# Reading a minibinder interface on hydroxymyristoyl-ACP dehydratase

A phenylalanine, paired with a tryptophan on a helix, is the landmark of this site on hydroxymyristoyl-ACP dehydratase, a fatty acid synthesis enzyme from Enterobacterales. The site also takes in loops, another helical segment and strands. The binder is an 84-residue helical miniprotein.

Target sequence: MLPVELNAQQQGATLTLRLHAAADLFWFRGHFPTLPILPGVAQLDWALHYGLSRLAIGKHFSSIENIKFQQPVPPDAELELQLNWQEEKSLLMFSFSLIRGDSAEMASSGKIRLC

Starting binder: MDEELEAMHERLEFLEEMIGENVIRDGNVKLGKSLRFMLSQLLSHISGLVRETEDPGVKRKFQYLRRRAEKLISQIDRFLEANN

Predicted starting complex, target first:
């Protein structure tokens, strides 16, 4: 249920991942028979997975402070997931951007409180 | 299919809790709009799984989740209308 990880670079409390949202992920089945999209719950799940496993180790999900969705994520999209763990505030910041050649357009972003 | 059913159930329960506690109880309209969007995507996904599933037992379980999601959409829409 996870994307294919193409690349990962971590510098301090910032993790930047390049991901491929493979079209055969179950998240693309069933809805929008001609235009499947990645649901927002899957994006949150991925941000938590990488954030808890690589940045905020030993922490647990507490609440969502903010989530914004700017555009849908299609099958086979290449994404950049940027995560920043702000330990002093107990906030995991995330953003997903759609990668198209040289450009990156934000698809979603959010603030997750951990405990 | 059991994994898909479990995943849908877990995500719906998550949204039910967040919408009840962090949106409606707290009056958080901005978060409510974002979670309403997320819920609509999940409902669409569940609806597709209902159509795709041939096993009557599994289909009924997805239909139950669909009804719960539809109820939750009605609940958050009433909240958002009352607070726009």
């Amino acid at each position: 249920m996870l994307p294919v990880e193409l690349n990962a670079q971590q510098q301090g409390a910032t993790l930047t991942l390049r991901l491929h949202a493979a079209a055969d992920l179950f998240w693309f089945r069933g809805h929008f028979p001609t235009l499947p999209i990645l649901p927002g719950v899957a994006q949150l799940d991925w941000a938590l997975h990488y954030g808890l496993s690589r940045l905020a180790i030993g922490k647990h999900f507490s609440s969502i402070e903010n989530i914004k969705f700017q555009q849908p994520v299609p099958p086979d999209a290449e994404l950049e997931l940027q995560l920043n763990w702000q330990e002093e505030k107990s906030l995991l910041m995330f953003s997903f951007s759609l990668i198209r050649g040289d450009s990156a357009e934000m698809a979603s972003s959010g603030k997750i409180r951990l405990c | 299919m059991d994994e898909e059913l479990e995943a849908m159930h877990e995500r719906l329960e998550f949204l039910e809790e967040m919408i009840g506690e962090n949106v409606i109880r707290d009056g958080n309209v901005k978060l409510g709009k974002s979670l309403r969007f997320m819920l609509s995507q999940l409902l669409s996904h569940i609806s597709g799984l209902v159509r795709e599933t041939e096993d009557p037992g599994v289909k009924r379980k997805f239909q139950y989740l669909r009804r719960r999601a539809e109820k939750l959409i009605s609940q958050i829409d009433r909240f958002l209308e009352a607070n726009n």

Every structure and binding effect here comes from computation, not measurement. Each mutant carries substitutions in the binder and is compared with the parent sequence, the best design up to that point.

## Ser34→Val and Ser44→Pro

On binder helix 2, Ser34 hydrogen-bonds to the backbone of target Ile67, and Ser44 to target His31. What happens with valine and proline in their places?

Result: Predicted affinity decreases, and no reliable pose emerges. Valine lacks the hydroxyl and proline tends to disrupt helices, so either could be responsible.

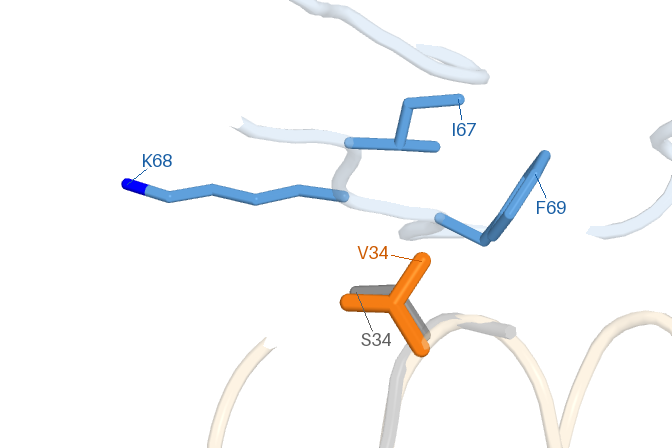
Ser34→Val is laid onto the parent pose by target Ile67, Lys68 and Phe69, with the old side chain gray, the new one orange and the target blue. Only one of the repeated predictions is pictured each time, with dashes for its possible hydrogen bonds; the text counts only contacts that most of the models share.

## Ser34→Trp

Binder Ser34 also rests against target Ile67. How does a much larger tryptophan fare there?

Result: It is predicted to weaken binding, and the binder's placement is uncertain. A small hydroxyl side chain probably suits this close approach to the target backbone.

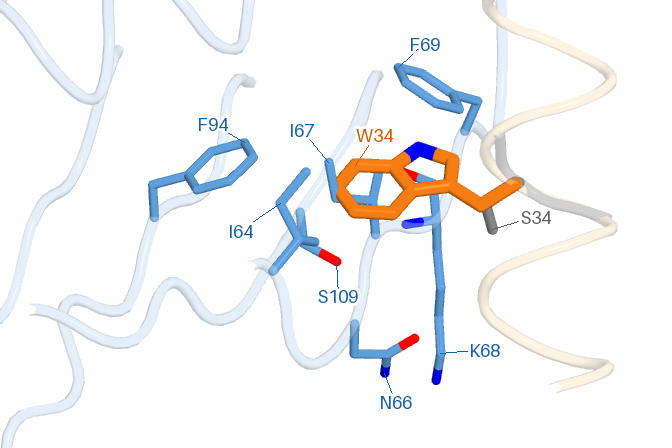
Ser34→Trp is overlaid on the parent pose near target Ile64, Ile67 and Phe69.

## His9→Phe and Gln41→Glu

His9, on binder helix 1, has no steady target contact. Gln41, on helix 2, lies against target Ile37 and Pro39 and hydrogen-bonds to the Gly40 backbone. What do phenylalanine and glutamate bring?

Result: The predicted gain is large, and this mutant becomes the parent sequence. Phe9 makes no steady contact, while Glu41 keeps target Pro39 and the Gly40 bond. Binder Leu49 now meets target Phe26 as binder Ala7 leaves it, and binder His45 stops packing against target Arg29. A carboxylate may accept the backbone hydrogen bond better than an amide, but this mutant cannot separate the substitutions.

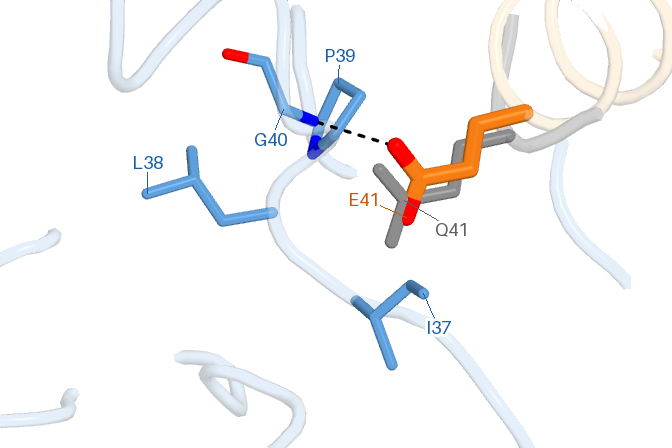
Gln41→Glu is shown with target Ile37, Leu38, Pro39 and Gly40.

## Gly48→Tyr

Gly48, on binder helix 2, only grazes target Gly30. What follows when tyrosine adds a ring beside this loop?

Result: Predicted affinity is far lower. Tyr48 reaches target Arg29 and Gly30, but binder Glu52 loses its salt bridge to Arg29, and binder Leu49 leaves target Phe26. The new packing seems to displace more useful contacts.

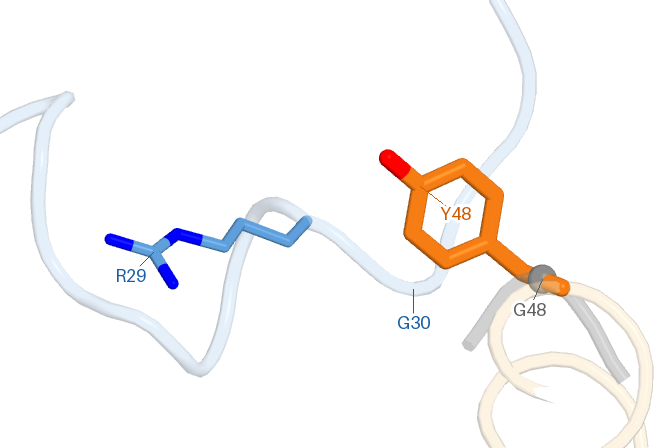
Gly48→Tyr appears beside target Arg29 and Gly30.

## Met8→Tyr

Met8, on binder helix 1, nestles against target Phe26 and Trp27. How does this aromatic pair respond to tyrosine?

Result: There is a large predicted loss, with no dependable pose. Flexible methionine may fit around these rings in a way that rigid tyrosine cannot.

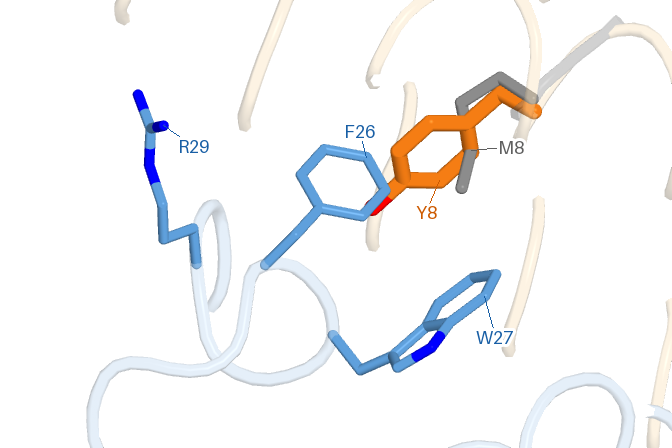
Met8→Tyr is superimposed on the parent pose with target Phe26, Trp27 and Arg29.

## Leu42→Tyr

Leu42, on binder helix 2, just brushes target Val41. What does the longer reach of tyrosine do?

Result: Predicted affinity decreases sharply, and the complex is poorly defined. Light contact evidently need not mean spare room, and the ring may crowd the interface or the binder's own helices.

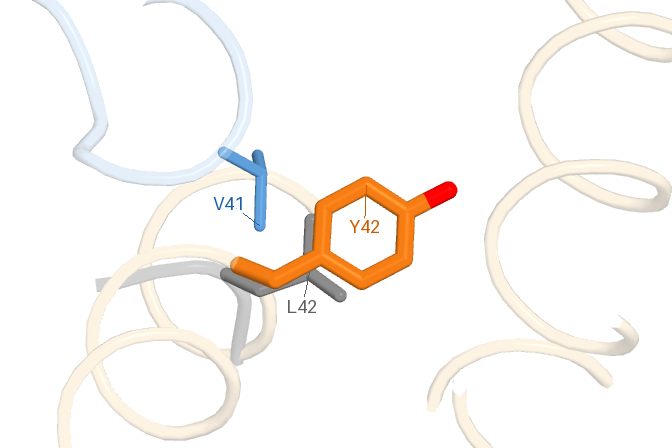
Leu42→Tyr is shown next to target Val41.

## Met1→Gly

Met1, in the binder's terminal loop, has only glancing contact with target Arg29. Does trimming it to glycine matter?

Result: The predicted effect is strongly negative, and no pose can be trusted. So faint a contact does not explain the loss.

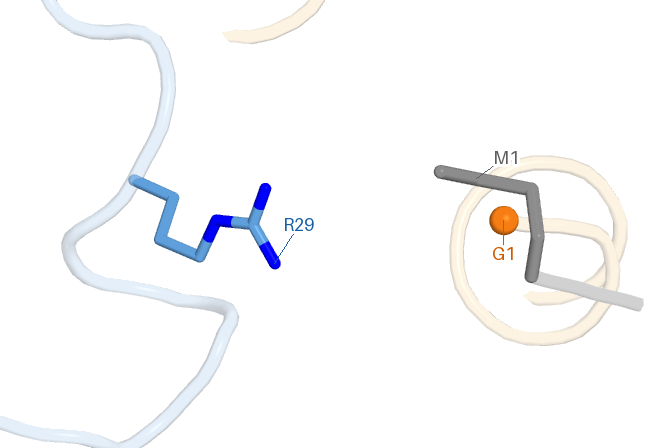
Met1→Gly is shown near target Arg29.

## Asn22→Gln

Asn22, on binder helix 1, scarcely reaches target Ser63. What changes when glutamine extends the same amide by one carbon?

Result: This is predicted to strengthen binding greatly, and Gln22 joins the parent sequence. It packs against target Ser63 and Ile64 and hydrogen-bonds to the Ile64 backbone. The extra length probably brings the amide within range of the strand.

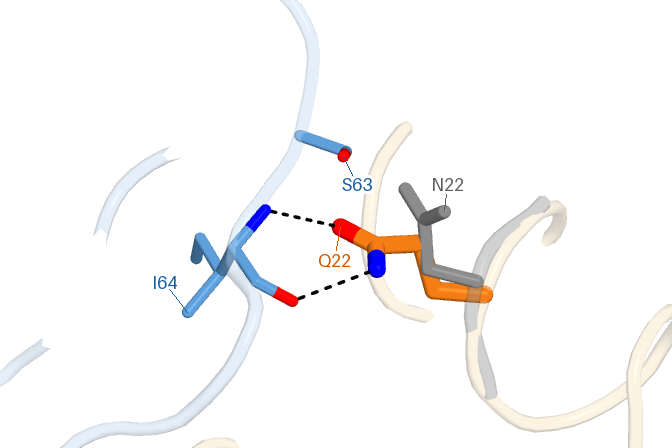
Asn22→Gln appears with target Ser63 and Ile64.

## Glu41→Gln

In the current parent sequence, binder Glu41 touches target Ile37 and Pro39 and bonds to the Gly40 backbone. What if glutamine returns while binder Phe9 stays?

Result: Predicted affinity is much lower. The pose shifts, and Gln41 retains only target Ile37. Binder Gln22 and Met38 lose packing against target Ile64 and Ile67, respectively. This isolates the value of glutamate, whose charge may secure the backbone bond and steady the wider interface.

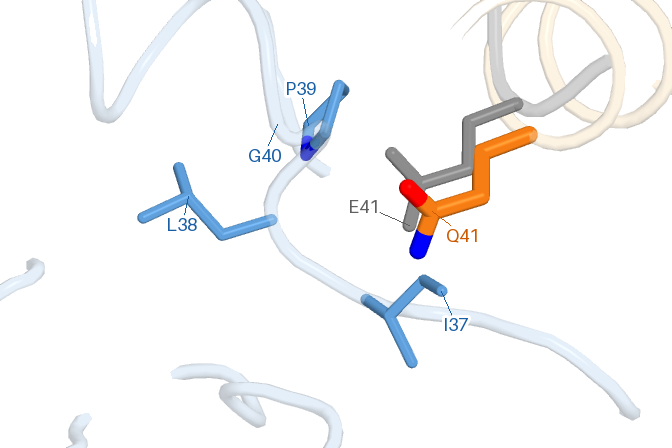
Glu41→Gln is drawn with target Ile37 through Gly40.

## Ser44→Pro

Binder Ser44 now only skims target Gly30 and His31. How does proline behave here on its own?

Result: It brings a large predicted loss and leaves the pose unresolved. Proline lacks a backbone NH, so it probably distorts the helix that carries binder Glu41 and His45.

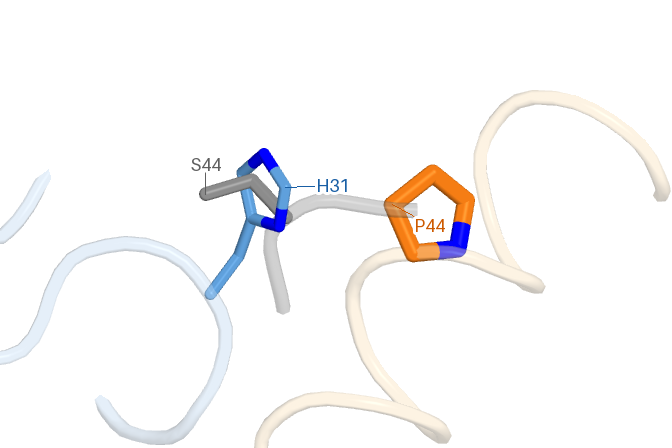
Ser44→Pro is shown by target His31.

## Ser44→Pro and Gly48→Tyr

Binder Ser44 and Gly48 sit a helical turn apart, each lightly touching the target loop around Gly30. Do proline and tyrosine act differently together?

Result: The pair is predicted to weaken binding severely, and no clear pose forms. Each is unfavorable alone, and neither appears to compensate for the other.

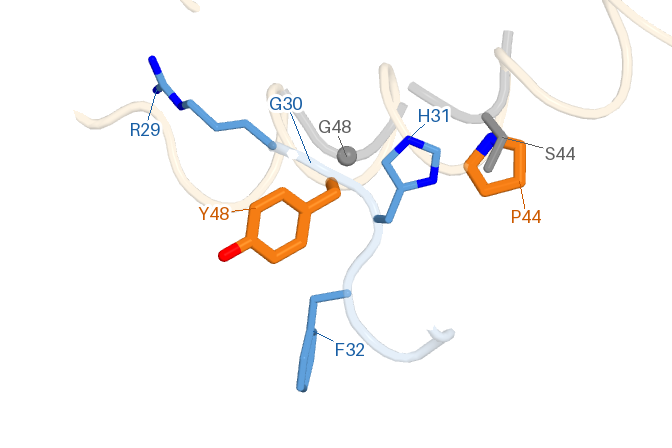
Ser44→Pro and Gly48→Tyr are overlaid on the parent pose by target Arg29 through Phe32.

## Glu13→Met

Glu13, on binder helix 1, has no lasting contact with the target. What comes of exchanging its charge for methionine?

Result: Predicted affinity decreases steeply, with no settled placement. The contacts offer no explanation, though an effect on the binder's own fold is possible.

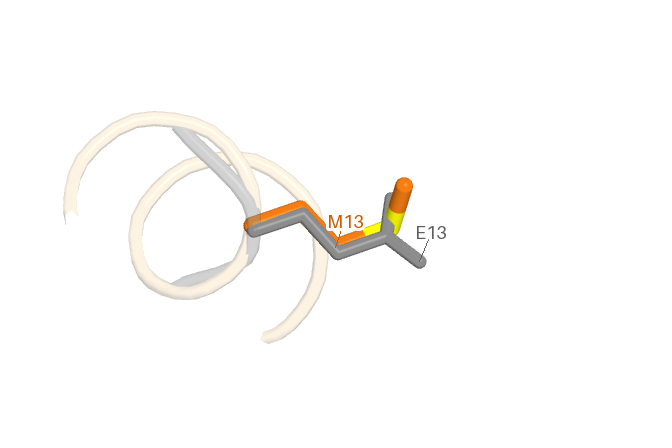
Glu13→Met is laid onto the parent pose, with no target residue close enough to draw.

## Phe14→Asn and Gly48→Tyr

Phe14, on binder helix 1, covers target Leu44, Phe61 and Ile64, while binder Gly48 grazes target Gly30. How do asparagine and tyrosine compare?

Result: The predicted loss is large. Asn14 holds no steady contact, and binder Gln22 stops packing against target Ile64. Tyr48 again meets target Arg29 and Gly30 as the contacts of binder Leu49 and Glu52 disappear. Uncovering the hydrophobic patch probably hurts, but Tyr48 is costly by itself, so the share due to Asn14 is unknown.

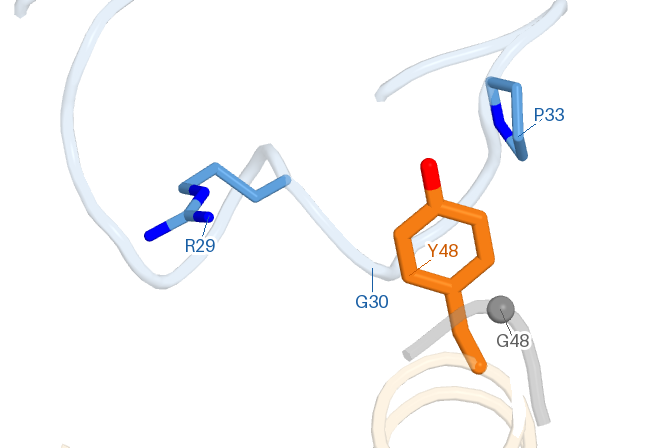
Gly48→Tyr is drawn with target Arg29, Gly30 and Pro33.

## Glu41→Val

Binder Glu41 combines its bond to target Gly40 with packing against nonpolar Ile37 and Pro39. How does hydrophobic valine suit this setting?

Result: Predicted affinity is far lower, and the pose is uncertain. Valine's short, branched side chain cannot hydrogen-bond, which supports the inference that the carboxylate matters.

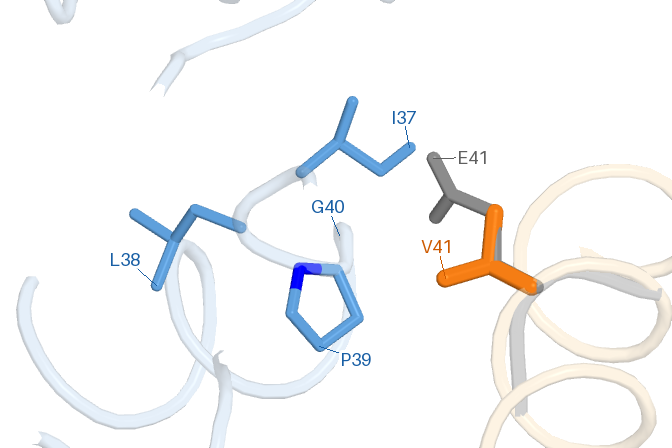
Glu41→Val is superimposed on the parent pose near target Ile37 through Gly40.

## Phe37→Lys and Leu49→Met

On binder helix 2, Phe37 leans on target Phe69, and Leu49 on target Phe26. What happens with lysine and methionine facing those rings?

Result: The predicted effect is strongly negative, without a credible pose. Replacing aromatic packing with a charged side chain is a plausible cause, although Met49 could contribute.

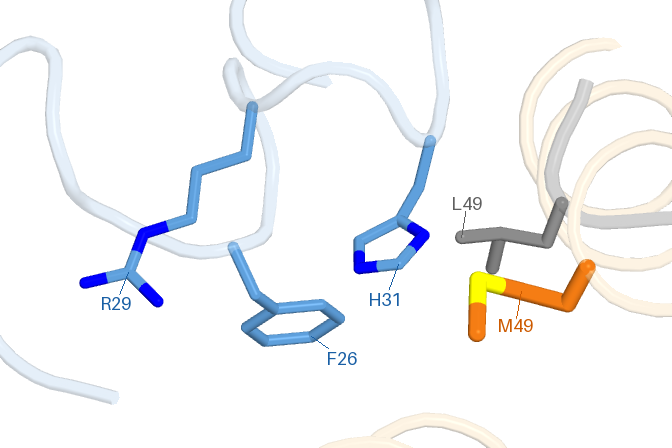
Leu49→Met appears with target Phe26, Arg29 and His31.

## Gly48→Thr

Binder Gly48 lies just at the edge of target Gly30. What does threonine, much smaller than tyrosine, do here?

Result: Predicted affinity decreases. Thr48 packs against target Gly30, but binder His45 loses its backbone bonds to target Phe26 and Arg29, and binder Leu49 leaves Phe26. Even modest bulk may push the helix away from the loop.

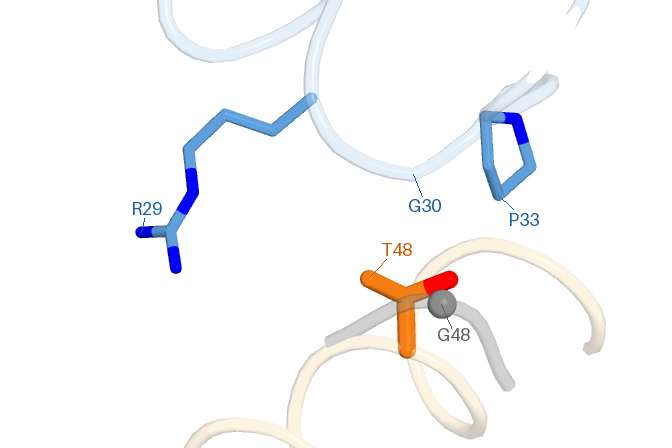
Gly48→Thr is shown beside target Arg29, Gly30 and Pro33.

## Leu5→Tyr and Ile24→Leu

Neither Leu5 nor Ile24, on binder helix 1, steadily contacts the target. Do tyrosine and leucine make a difference?

Result: Predicted affinity is essentially unchanged, and the parent sequence stays. Neither new residue engages the target. Binder Ala7 and Met8 gain contact with target Phe26 and Trp27, respectively, perhaps offsetting the lost bond between binder His45 and target Phe26.

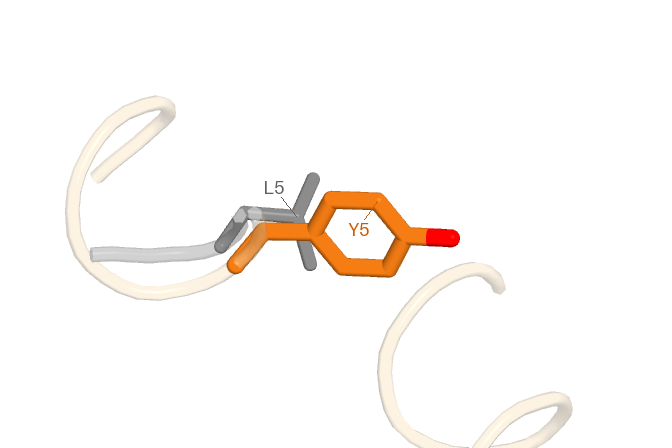
Leu5→Tyr is shown with no target residue near enough to draw.

## Met18→Tyr and Glu41→Ser

Met18, on binder helix 1, rests on target Phe61 and Ile64, while binder Glu41 engages target Ile37, Pro39 and Gly40. What follows from a larger tyrosine and a smaller serine?

Result: There is a large predicted loss, and the binder cannot be placed reliably. Serine may fall short of the backbone and tyrosine may crowd the patch, but their effects cannot be separated.

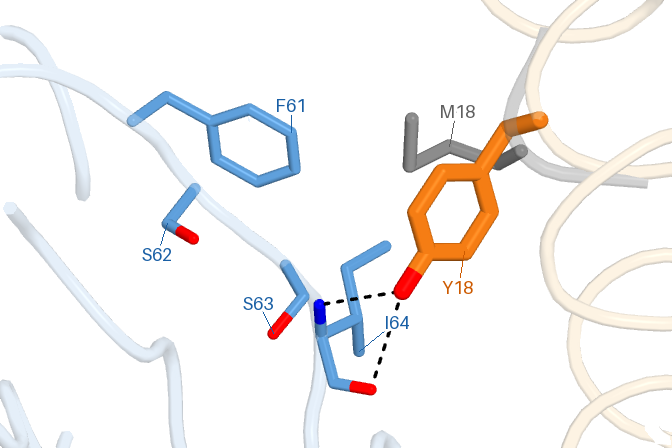
Met18→Tyr is drawn with target Phe61 through Ile64.

## The resulting design

The best design carries His9→Phe, Asn22→Gln and Gln41→Glu, and its predicted affinity is far higher than that of the starting binder.

Final binder: MDEELEAMFERLEFLEEMIGEQVIRDGNVKLGKSLRFMLSELLSHISGLVRETEDPGVKRKFQYLRRRAEKLISQIDRFLEANN

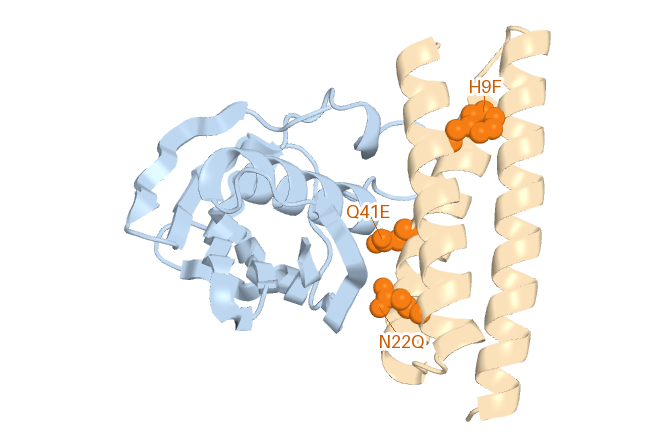
The final complex shows the target in pale blue and the binder in pale orange, with side chains that differ from the start as orange spheres.

## What this target wants from a binder

The predictions favor polar side chains with the reach and chemistry to bond to the target's backbone. The clearest cases are binder Glu41 at target Gly40 and binder Gln22 at target Ile64. A small serine suits binder position 34, opposite target Ile67, and binder His45 bonds to the backbone of target Phe26 and Arg29.

Around these bonds, the models favor nonpolar packing: binder Met8 and Leu49 on target Phe26, binder Phe14 and Met18 on target Phe61 and Ile64, and binder Phe37 and Met38 on target Phe69. Of these, only Met8 is tested alone. Untested salt bridges link binder Glu4 and Glu52 to target Arg29, and binder Arg11 to target Asp45.

In the binder, the predictions favor keeping Gly48 and avoiding proline at 44, large rings at 8, 34 and 42, and neutral replacements for Glu41. They also favor retaining Met1 and Glu13, for reasons the contacts do not reveal.